Side-chain substitutions in a minibinder against an anti-sigma factor antagonist

The target, an anti-sigma factor antagonist from Actinomycetota (possibly a single domain of it): MEGPQRRHGDSGDSVGELAEGRAAEIVIDTGIEPTGAPLITVSGELDSSNVASLEAAIASITAERPERLVFDLSGLRFMDSAGISALIGATGKVRDVRLREPSQAVRRVIELTGLTGVLPIGP

The starting minibinder, 68 residues long: SDEDRYIQEALLDIWLLIAEVEDGEGKERHKKEIEETLKKAKEIVKKTDDEIIKNLYKRAVKYWKKLQ

Modelled complex:
């Protein structure tokens, strides 16, 4: 049951966070690894309400046609099917896509679905 | 296509539910939703050429049967 979390930008009142349907909060950072590969770090909660931000970061980076793209998911507390679908979309634009530290649920889904070949997990 | 994206996300939704059921977090309504989605997806998946989508479906049917 990882959905509802405190949301940035509300009145800061816990009563305000009782409402179902509050937008998930996400922080996306882009950088470069020591190897030179682009790195997208995704923190918070990723769902259909904010996945467009991730897709925009992917589009910006892939416009430069990198050989490799790494996603650091260690700070991601929640990801739904929209988030996983965006990651799959990246594999159509970059030959070598890597995921670091996905949640146990996401890792299990990638393993069970046979997506490890296109979304390998690891350093 | 938009239709391909729709079915891909639907299949990934039930895969997340399958993982919850496997982990002991599942509920009876999860089972019904998984089975209903797989039944509906059968006809849509026949029409796509997307191998990722076909594989998501085929593996879900097989794995869900194993868990039952």
């Amino acid at each position: 049951m990882e959905g509802p979390q405190r949301r940035h930008g509300d009145s800061g009142d816990s009563v305000g966070e009782l409402a179902e349907g509050r937008a998930a909060e996400i922080v996306i950072d882009t950088g470069i690894e020591p190897t030179g590969a682009p790195l997208i770090t995704v923190s918070g909660e990723l769902d259909s309400s904010n996945v467009a931000s991730l897709e925009a970061a992917i589009a910006s980076i892939t416009a430069e046609r990198p050989e490799r793209l790494v996603f650091d998911l260690s700070g991601l507390r929640f990801m739904d099917s929209a988030g996983i679908s965006a990651l799959i979309g990246a594999t159509g634009k970059v030959r070598d896509v890597r995921l670091r530290e996905p949640s146990q649920a996401v890792r299990r889904v990638i393993e069970l679905t046979g997506l490890t070949g296109v979304l390998p997990i690891g350093p | 296509s938009d239709e391909d994206r729709y079915i891909q996300e639907a299949l990934l939704d039930i895969w997340l539910l399958i993982a919850e059921v496997e982990d002991g977090e599942g509920k009876e309504r999860h089972k019904k939703e998984i089975e209903e989605t797989l039944k509906k997806a059968k006809e849509i998946v026949k029409k796509t050429d997307d191998e990722i989508i076909k594989n998501l479906y085929k593996r879900a049917v097989k794995y869900w049967k194993k868990l039952q």

The site on the target is mostly helical. One stretch presents Ser81, Ala82, Ile84, Ser85 and Ile88, just after the loop residue Asp80. Another presents Ala105, Val106, Arg108, Val109, Leu112 and Thr113, followed by Gly114 and Leu115. Glu55 joins from a separate helix. The binder meets this surface chiefly with its first and third helices.

All structures and binding effects here are predictions, and none of these binders was made or tested. Every substitution is in the binder, and each variant is built on and compared with the current lead, which at first is the starting design.

1. What happens on changing glutamate 9 to lysine and arginine 59 to glutamate? The variant is expected to be a far weaker binder. In helix 1, Glu9 lies against the target's Ser81, Ala82 and Ser85, with a backbone hydrogen bond to Ser81. In helix 3, Arg59 hydrogen-bonds to the target backbone at Leu112 and Thr113. Lys9 only grazes Ser81, and Glu59 only grazes Thr113, so either charge reversal could be responsible.

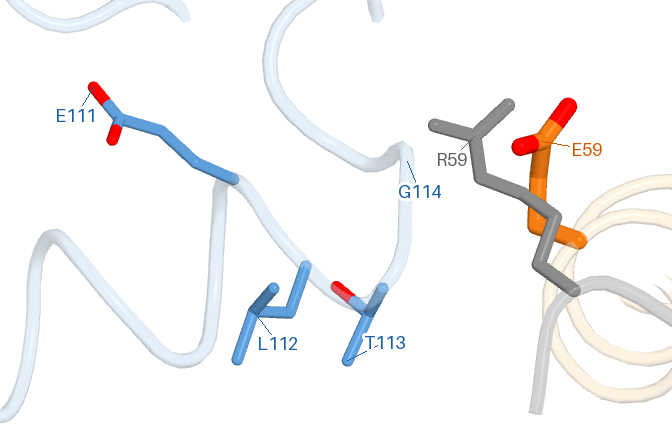
Arginine 59 to glutamate near target Leu112 and Thr113, with the old side chain gray, the new one orange and target residues blue. Each close-up shows one of several predicted models, with close polar atoms joined by dashes; the text follows the consensus of the predictions, so the two can differ.

2. How does glutamate 9 to tyrosine fare alone? It is expected to give a much weaker binder. The ring still meets the target's Ala82 and Ser85, but both the hydrogen bond and the packing with Ser81 disappear. This suggests that aromatic bulk is a poor replacement for the way glutamate fits against that serine.

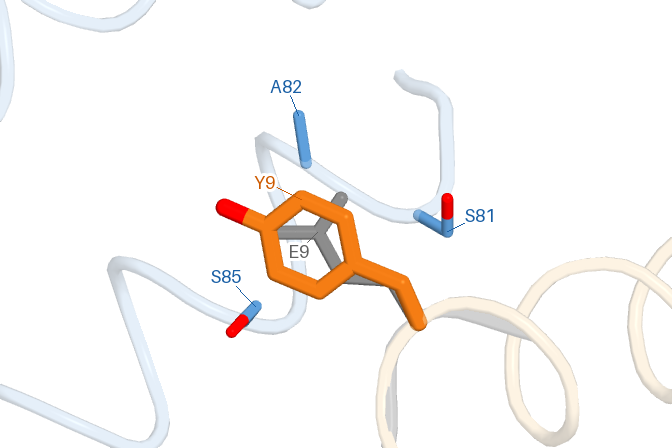
Glutamate 9 to tyrosine, with target Ser81, Ala82 and Ser85.

3. What does leucine 12 to lysine do? A far weaker binder is expected. Leu12, in helix 1, nestles against the target's Ser81, Ile84 and Ser85, whereas the lysine variant cannot be placed reliably on the target. A likely reason is the cost of drawing a charge out of water and setting it beside the nonpolar Ile84.

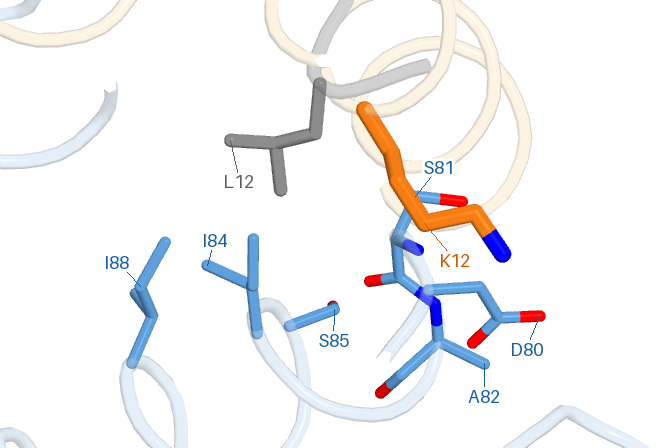
Leucine 12 to lysine, laid onto the earlier design's pose, near target Ser81, Ile84 and Ser85.

4. What follows from changing tryptophan 15 to alanine? This variant is expected to be a much weaker binder. From helix 1, Trp15 covers the target's Val109, Leu112 and Thr113, and with alanine no dependable binding arrangement emerges. A methyl group presumably leaves most of this largely nonpolar patch bare.

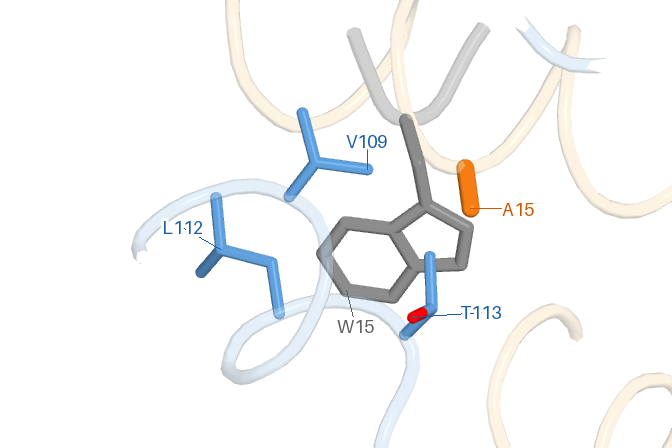
Tryptophan 15 to alanine, facing target Val109, Leu112 and Thr113.

5. How do aspartate 13 to glutamate and leucine 56 to alanine fare together? The pair is expected to make a far weaker binder. Asp13 in helix 1 hydrogen-bonds to the target's Ser81, and Leu56 in helix 3 rests on its Thr113. The variant's position on the target is uncertain. Lengthening the acid could misalign the bond, and shortening the leucine could leave a gap, but the effects cannot be separated.

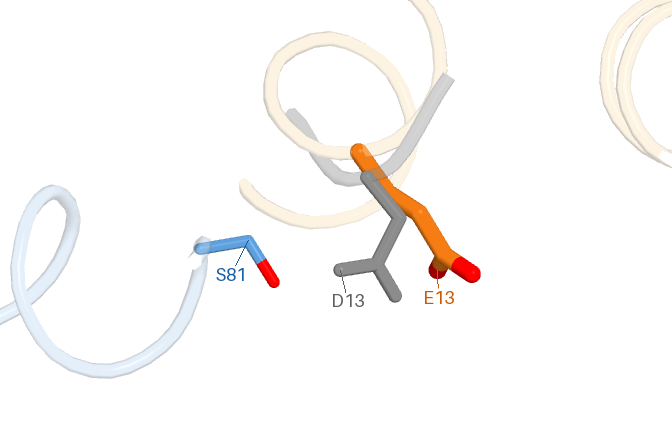
Aspartate 13 to glutamate, beside target Ser81.

6. What about arginine 5 to glutamate with glutamate 9 to isoleucine? The expected result is a much weaker binder. Arg5, in helix 1, forms a salt bridge with the target's Glu55 and a hydrogen bond to its Ser85, while Glu9 engages the region around target Ser81. No convincing complex is predicted for the variant. Glu5 may repel Glu55, and isoleucine may suit the serines poorly, though neither change is isolated.

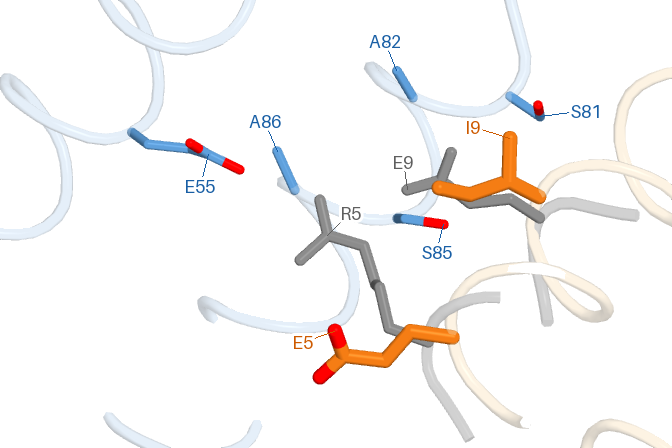
Arginine 5 to glutamate and glutamate 9 to isoleucine, with target Glu55, Ser81 and Ser85.

7. What is the effect of alanine 19 to tryptophan? The variant is expected to be a weaker binder, though with some doubt. Ala19, in helix 1, hardly reaches the target's Val109. Tryptophan spreads over target Gln104, Ala105 and Arg108, and the binder's Asp13 gains packing against Ser81. These added contacts do not explain the probable decline.

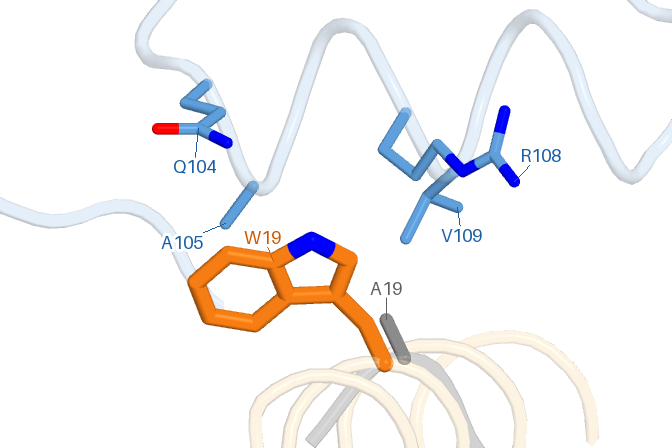
Alanine 19 to tryptophan, with target Gln104, Ala105, Arg108 and Val109.

8. What comes of glutamate 9 to leucine plus glutamate 22 to glycine? Together they are expected to yield a far weaker binder. Leu9 still touches the target's Ser81 and Ala82 but loses Ser85 and the hydrogen bond. Gly22, in a loop, gives up a salt bridge with target Arg108. Elsewhere, the binder's Gln8 leaves target Ile88, while its Ala19 settles against Arg108. The loss of either polar link could contribute.

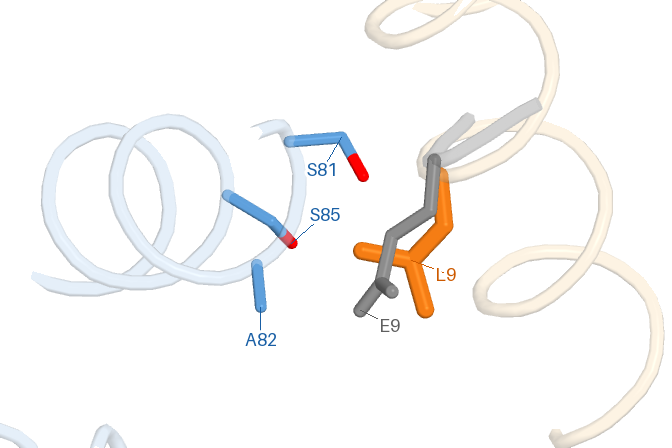
Glutamate 9 to leucine, near target Ser81, Ala82 and Ser85.

9. How does the design respond to isoleucine 52 to glutamate? It is expected to be a weaker binder. Ile52, in helix 3, leans on the target's Ile88, whereas glutamate finds no lasting partner on the target. A carboxylate seems unable to stand in for the contact between two hydrocarbon side chains.

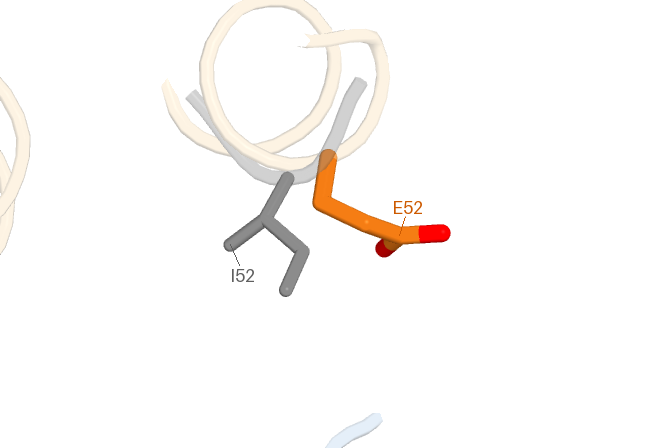
Isoleucine 52 to glutamate, with the old binder laid onto the new pose and no target residue near enough to draw.

10. What does arginine 5 to lysine bring? The variant is expected to be a comparable binder, and the current lead stays. Lysine keeps the salt bridge with the target's Glu55 but drops the hydrogen bond to Ser85. The positive charge therefore appears to matter more here than that bond.

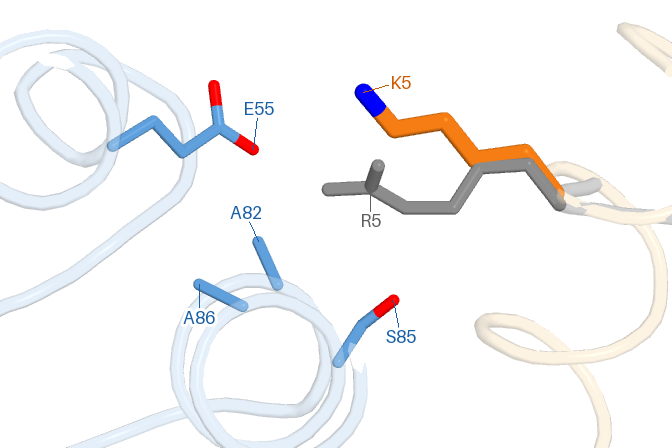
Arginine 5 to lysine, with target Glu55 and Ser85.

11. What results from glutamine 8 to histidine with tyrosine 63 to leucine? A much weaker binder is expected. Gln8, in helix 1, hydrogen-bonds to the target's Ser85 and touches its Ile88. Tyr63, in helix 3, hydrogen-bonds to target Arg108 and lies on Leu112. The variant has no trustworthy placement. Leucine lacks tyrosine's hydroxyl and histidine has a different geometry from glutamine, so either could be at fault.

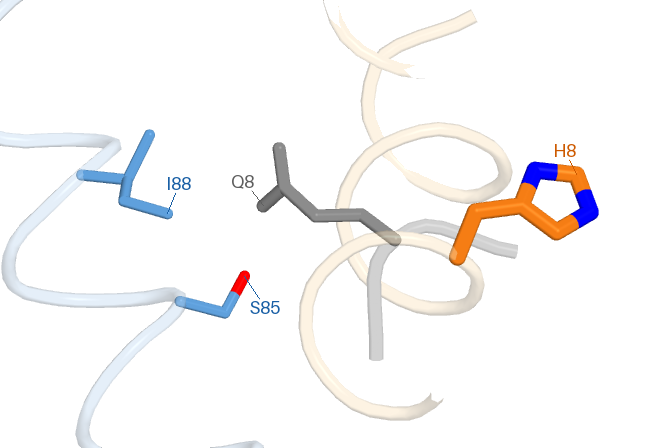
Glutamine 8 to histidine, laid onto the earlier design's pose, beside target Ser85 and Ile88.

12. How does leucine 16 to isoleucine fare? The variant is expected to be a stronger binder and becomes the current lead. Leu16, in helix 1, contacts the target's Asp80, Ile84 and Val109, while Ile16 keeps only Val109. The side chain stays nonpolar but branches closer to the backbone. The reduced contact does not account for the gain.

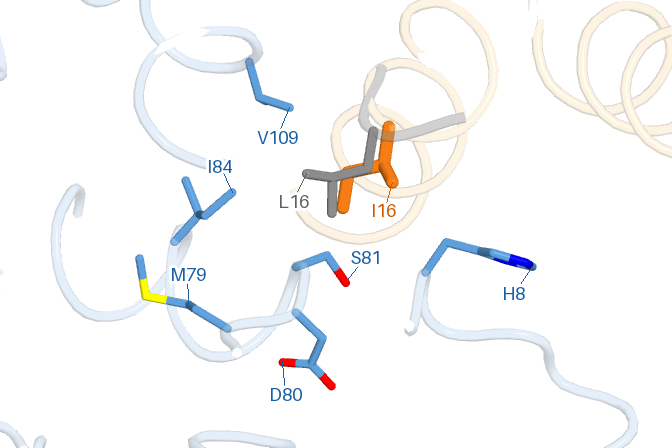
Leucine 16 to isoleucine, near target Asp80, Ile84 and Val109.

13. What happens with leucine 56 to tyrosine? This is expected to be a far weaker binder. In the current lead, Leu56 fits against the target's Thr113 and Leu115, but with tyrosine the complex cannot be modelled with confidence. The longer, rigid side chain and its hydroxyl may be hard to accommodate in this mostly nonpolar spot.

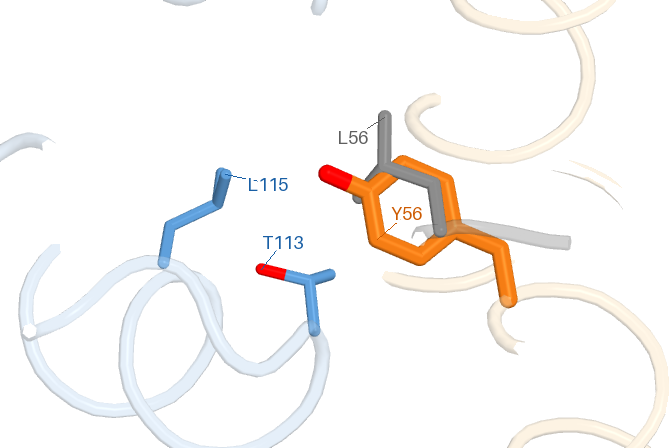
Leucine 56 to tyrosine, with target Thr113 and Leu115.

14. What do arginine 5 to glutamine and aspartate 13 to tryptophan do together? They are expected to produce a weaker binder. Gln5 hydrogen-bonds to the target's Ser85 but loses the Glu55 salt bridge. Trp13 trades the bond to target Ser81 for packing against the target's His8. The binder's Leu12 and Ile16 also gain contacts, with Ile88 and Ser81 respectively. The extra packing apparently fails to repay the lost polar interactions, though each substitution's share is unknown.

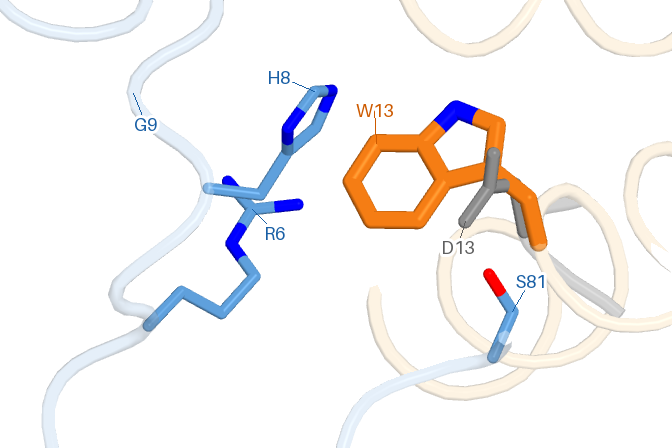
Aspartate 13 to tryptophan, near target His8 and Ser81.

15. What about isoleucine 16 to phenylalanine with isoleucine 18 to leucine? A stronger binder is expected, and both substitutions pass into the current lead. Phe16 keeps the target's Val109 and also reaches Asp80, Ile84 and Val106. Position 18, also in helix 1, has no persistent target contact before or after. The binder's Ala19 gains packing with target Arg108, its Asp23 loses a salt bridge to that arginine, and its Leu12 leaves Ser85. A ring covering more nonpolar surface is a plausible cause, but a contribution from Leu18 cannot be excluded.

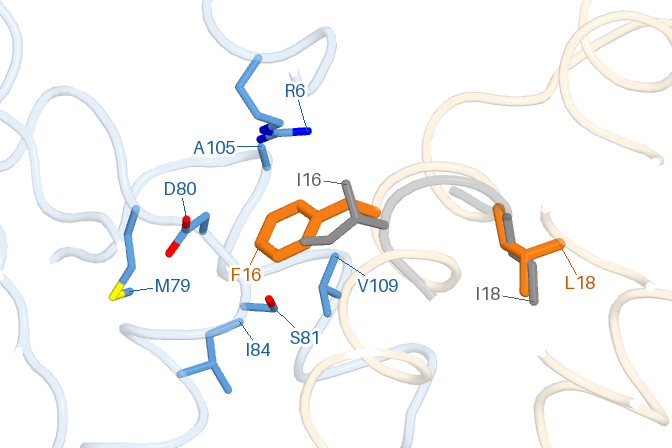
Isoleucine 16 to phenylalanine and isoleucine 18 to leucine, with target Asp80, Ile84 and Val109.

16. How do tryptophan 15 to phenylalanine and glutamate 22 to aspartate fare? The variant is expected to be a weaker binder. Phe15 retains tryptophan's contacts with the target's Leu112 and Thr113. Glu22 has no stable target partner in the current lead, whereas Asp22 forms a salt bridge with target Arg108, as does the binder's Asp23. Meanwhile, the binder's Arg5 and Glu9 lose packing with Ser85 and Ala82 respectively. The new bridges seem insufficient to offset those losses or the smaller ring.

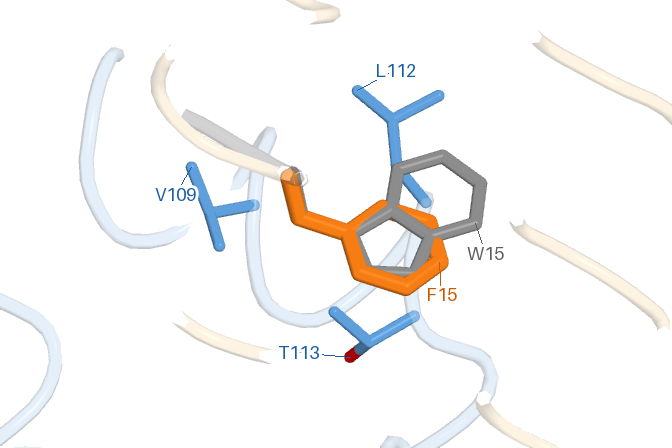
Tryptophan 15 to phenylalanine, with target Val109, Leu112 and Thr113.

17. What if tryptophan 15 to phenylalanine comes with lysine 27 to arginine? This combination is expected to be a far weaker binder. Phe15 again meets the target's Leu112 and Thr113, and position 27, in helix 2, has no sustained target contact with either side chain. The contacts leave the large drop unexplained.

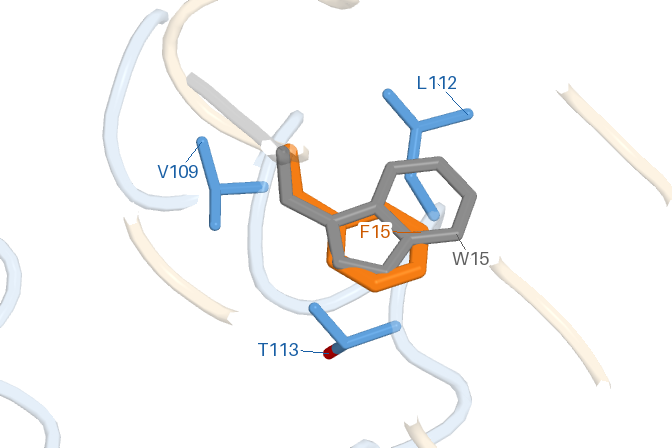
Tryptophan 15 to phenylalanine, beside target Val109, Leu112 and Thr113.

18. What does tryptophan 15 to phenylalanine do by itself? It is expected to give a weaker binder, so Trp15 stays. Both rings touch the target's Leu112 and Thr113. However, the binder's Ala19 loses its packing and backbone hydrogen bond with target Arg108, while Leu12 regains target Ser85 and Arg59 bonds to the backbone of target Glu111. Tryptophan's larger ring may seat the helix better, and its loss probably contributes to the two preceding results.

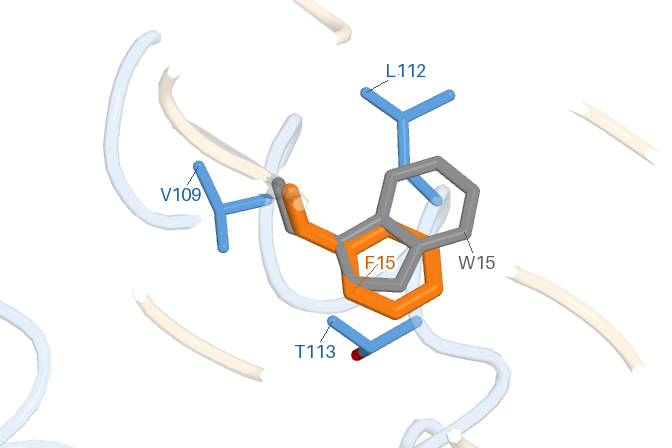
Tryptophan 15 to phenylalanine, facing target Val109, Leu112 and Thr113.

The best design overall is variant 15, which is expected to be a far stronger binder than the starting design. Its net substitutions are leucine 16 to phenylalanine and isoleucine 18 to leucine.

Its sequence: SDEDRYIQEALLDIWFLLAEVEDGEGKERHKKEIEETLKKAKEIVKKTDDEIIKNLYKRAVKYWKKLQ

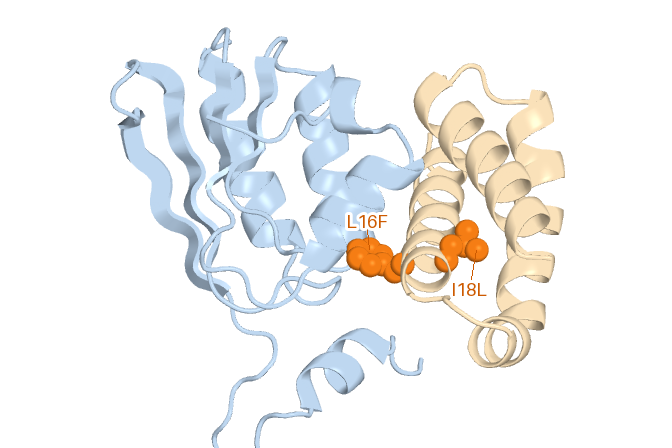
The whole final complex, with the target pale blue, the binder pale orange and the side chains that differ from the start as orange spheres.

Against this target, the predictions favor a nonpolar center on the binder's first helix. Leu12 meets target Ser81 and Ile84, Trp15 covers Leu112 and Thr113, and a hydrophobic residue at position 16 faces Val109. The best option seen there is phenylalanine, tried only alongside Leu18. From the third helix, the predictions favor aliphatic side chains, with Ile52 on target Ile88 and Leu56 on Thr113 and Leu115.

Around that center, they favor a positive charge at binder position 5, either arginine or lysine, opposite target Glu55, and glutamate at position 9 beside Ala82 and Ser85. The binder's Gln8, Asp13 and Arg59 supply hydrogen bonds, and its Tyr63 rests on target Leu112. These four appear worth keeping, although each is changed only in a paired substitution.

The predictions disfavor a charge in place of Leu12 or Ile52, a smaller side chain at position 15, and tyrosine at position 9 or 56. Added contact alone is a poor guide, since the variants with tryptophan at position 13 or 19, or with new salt bridges to target Arg108, show no predicted gain.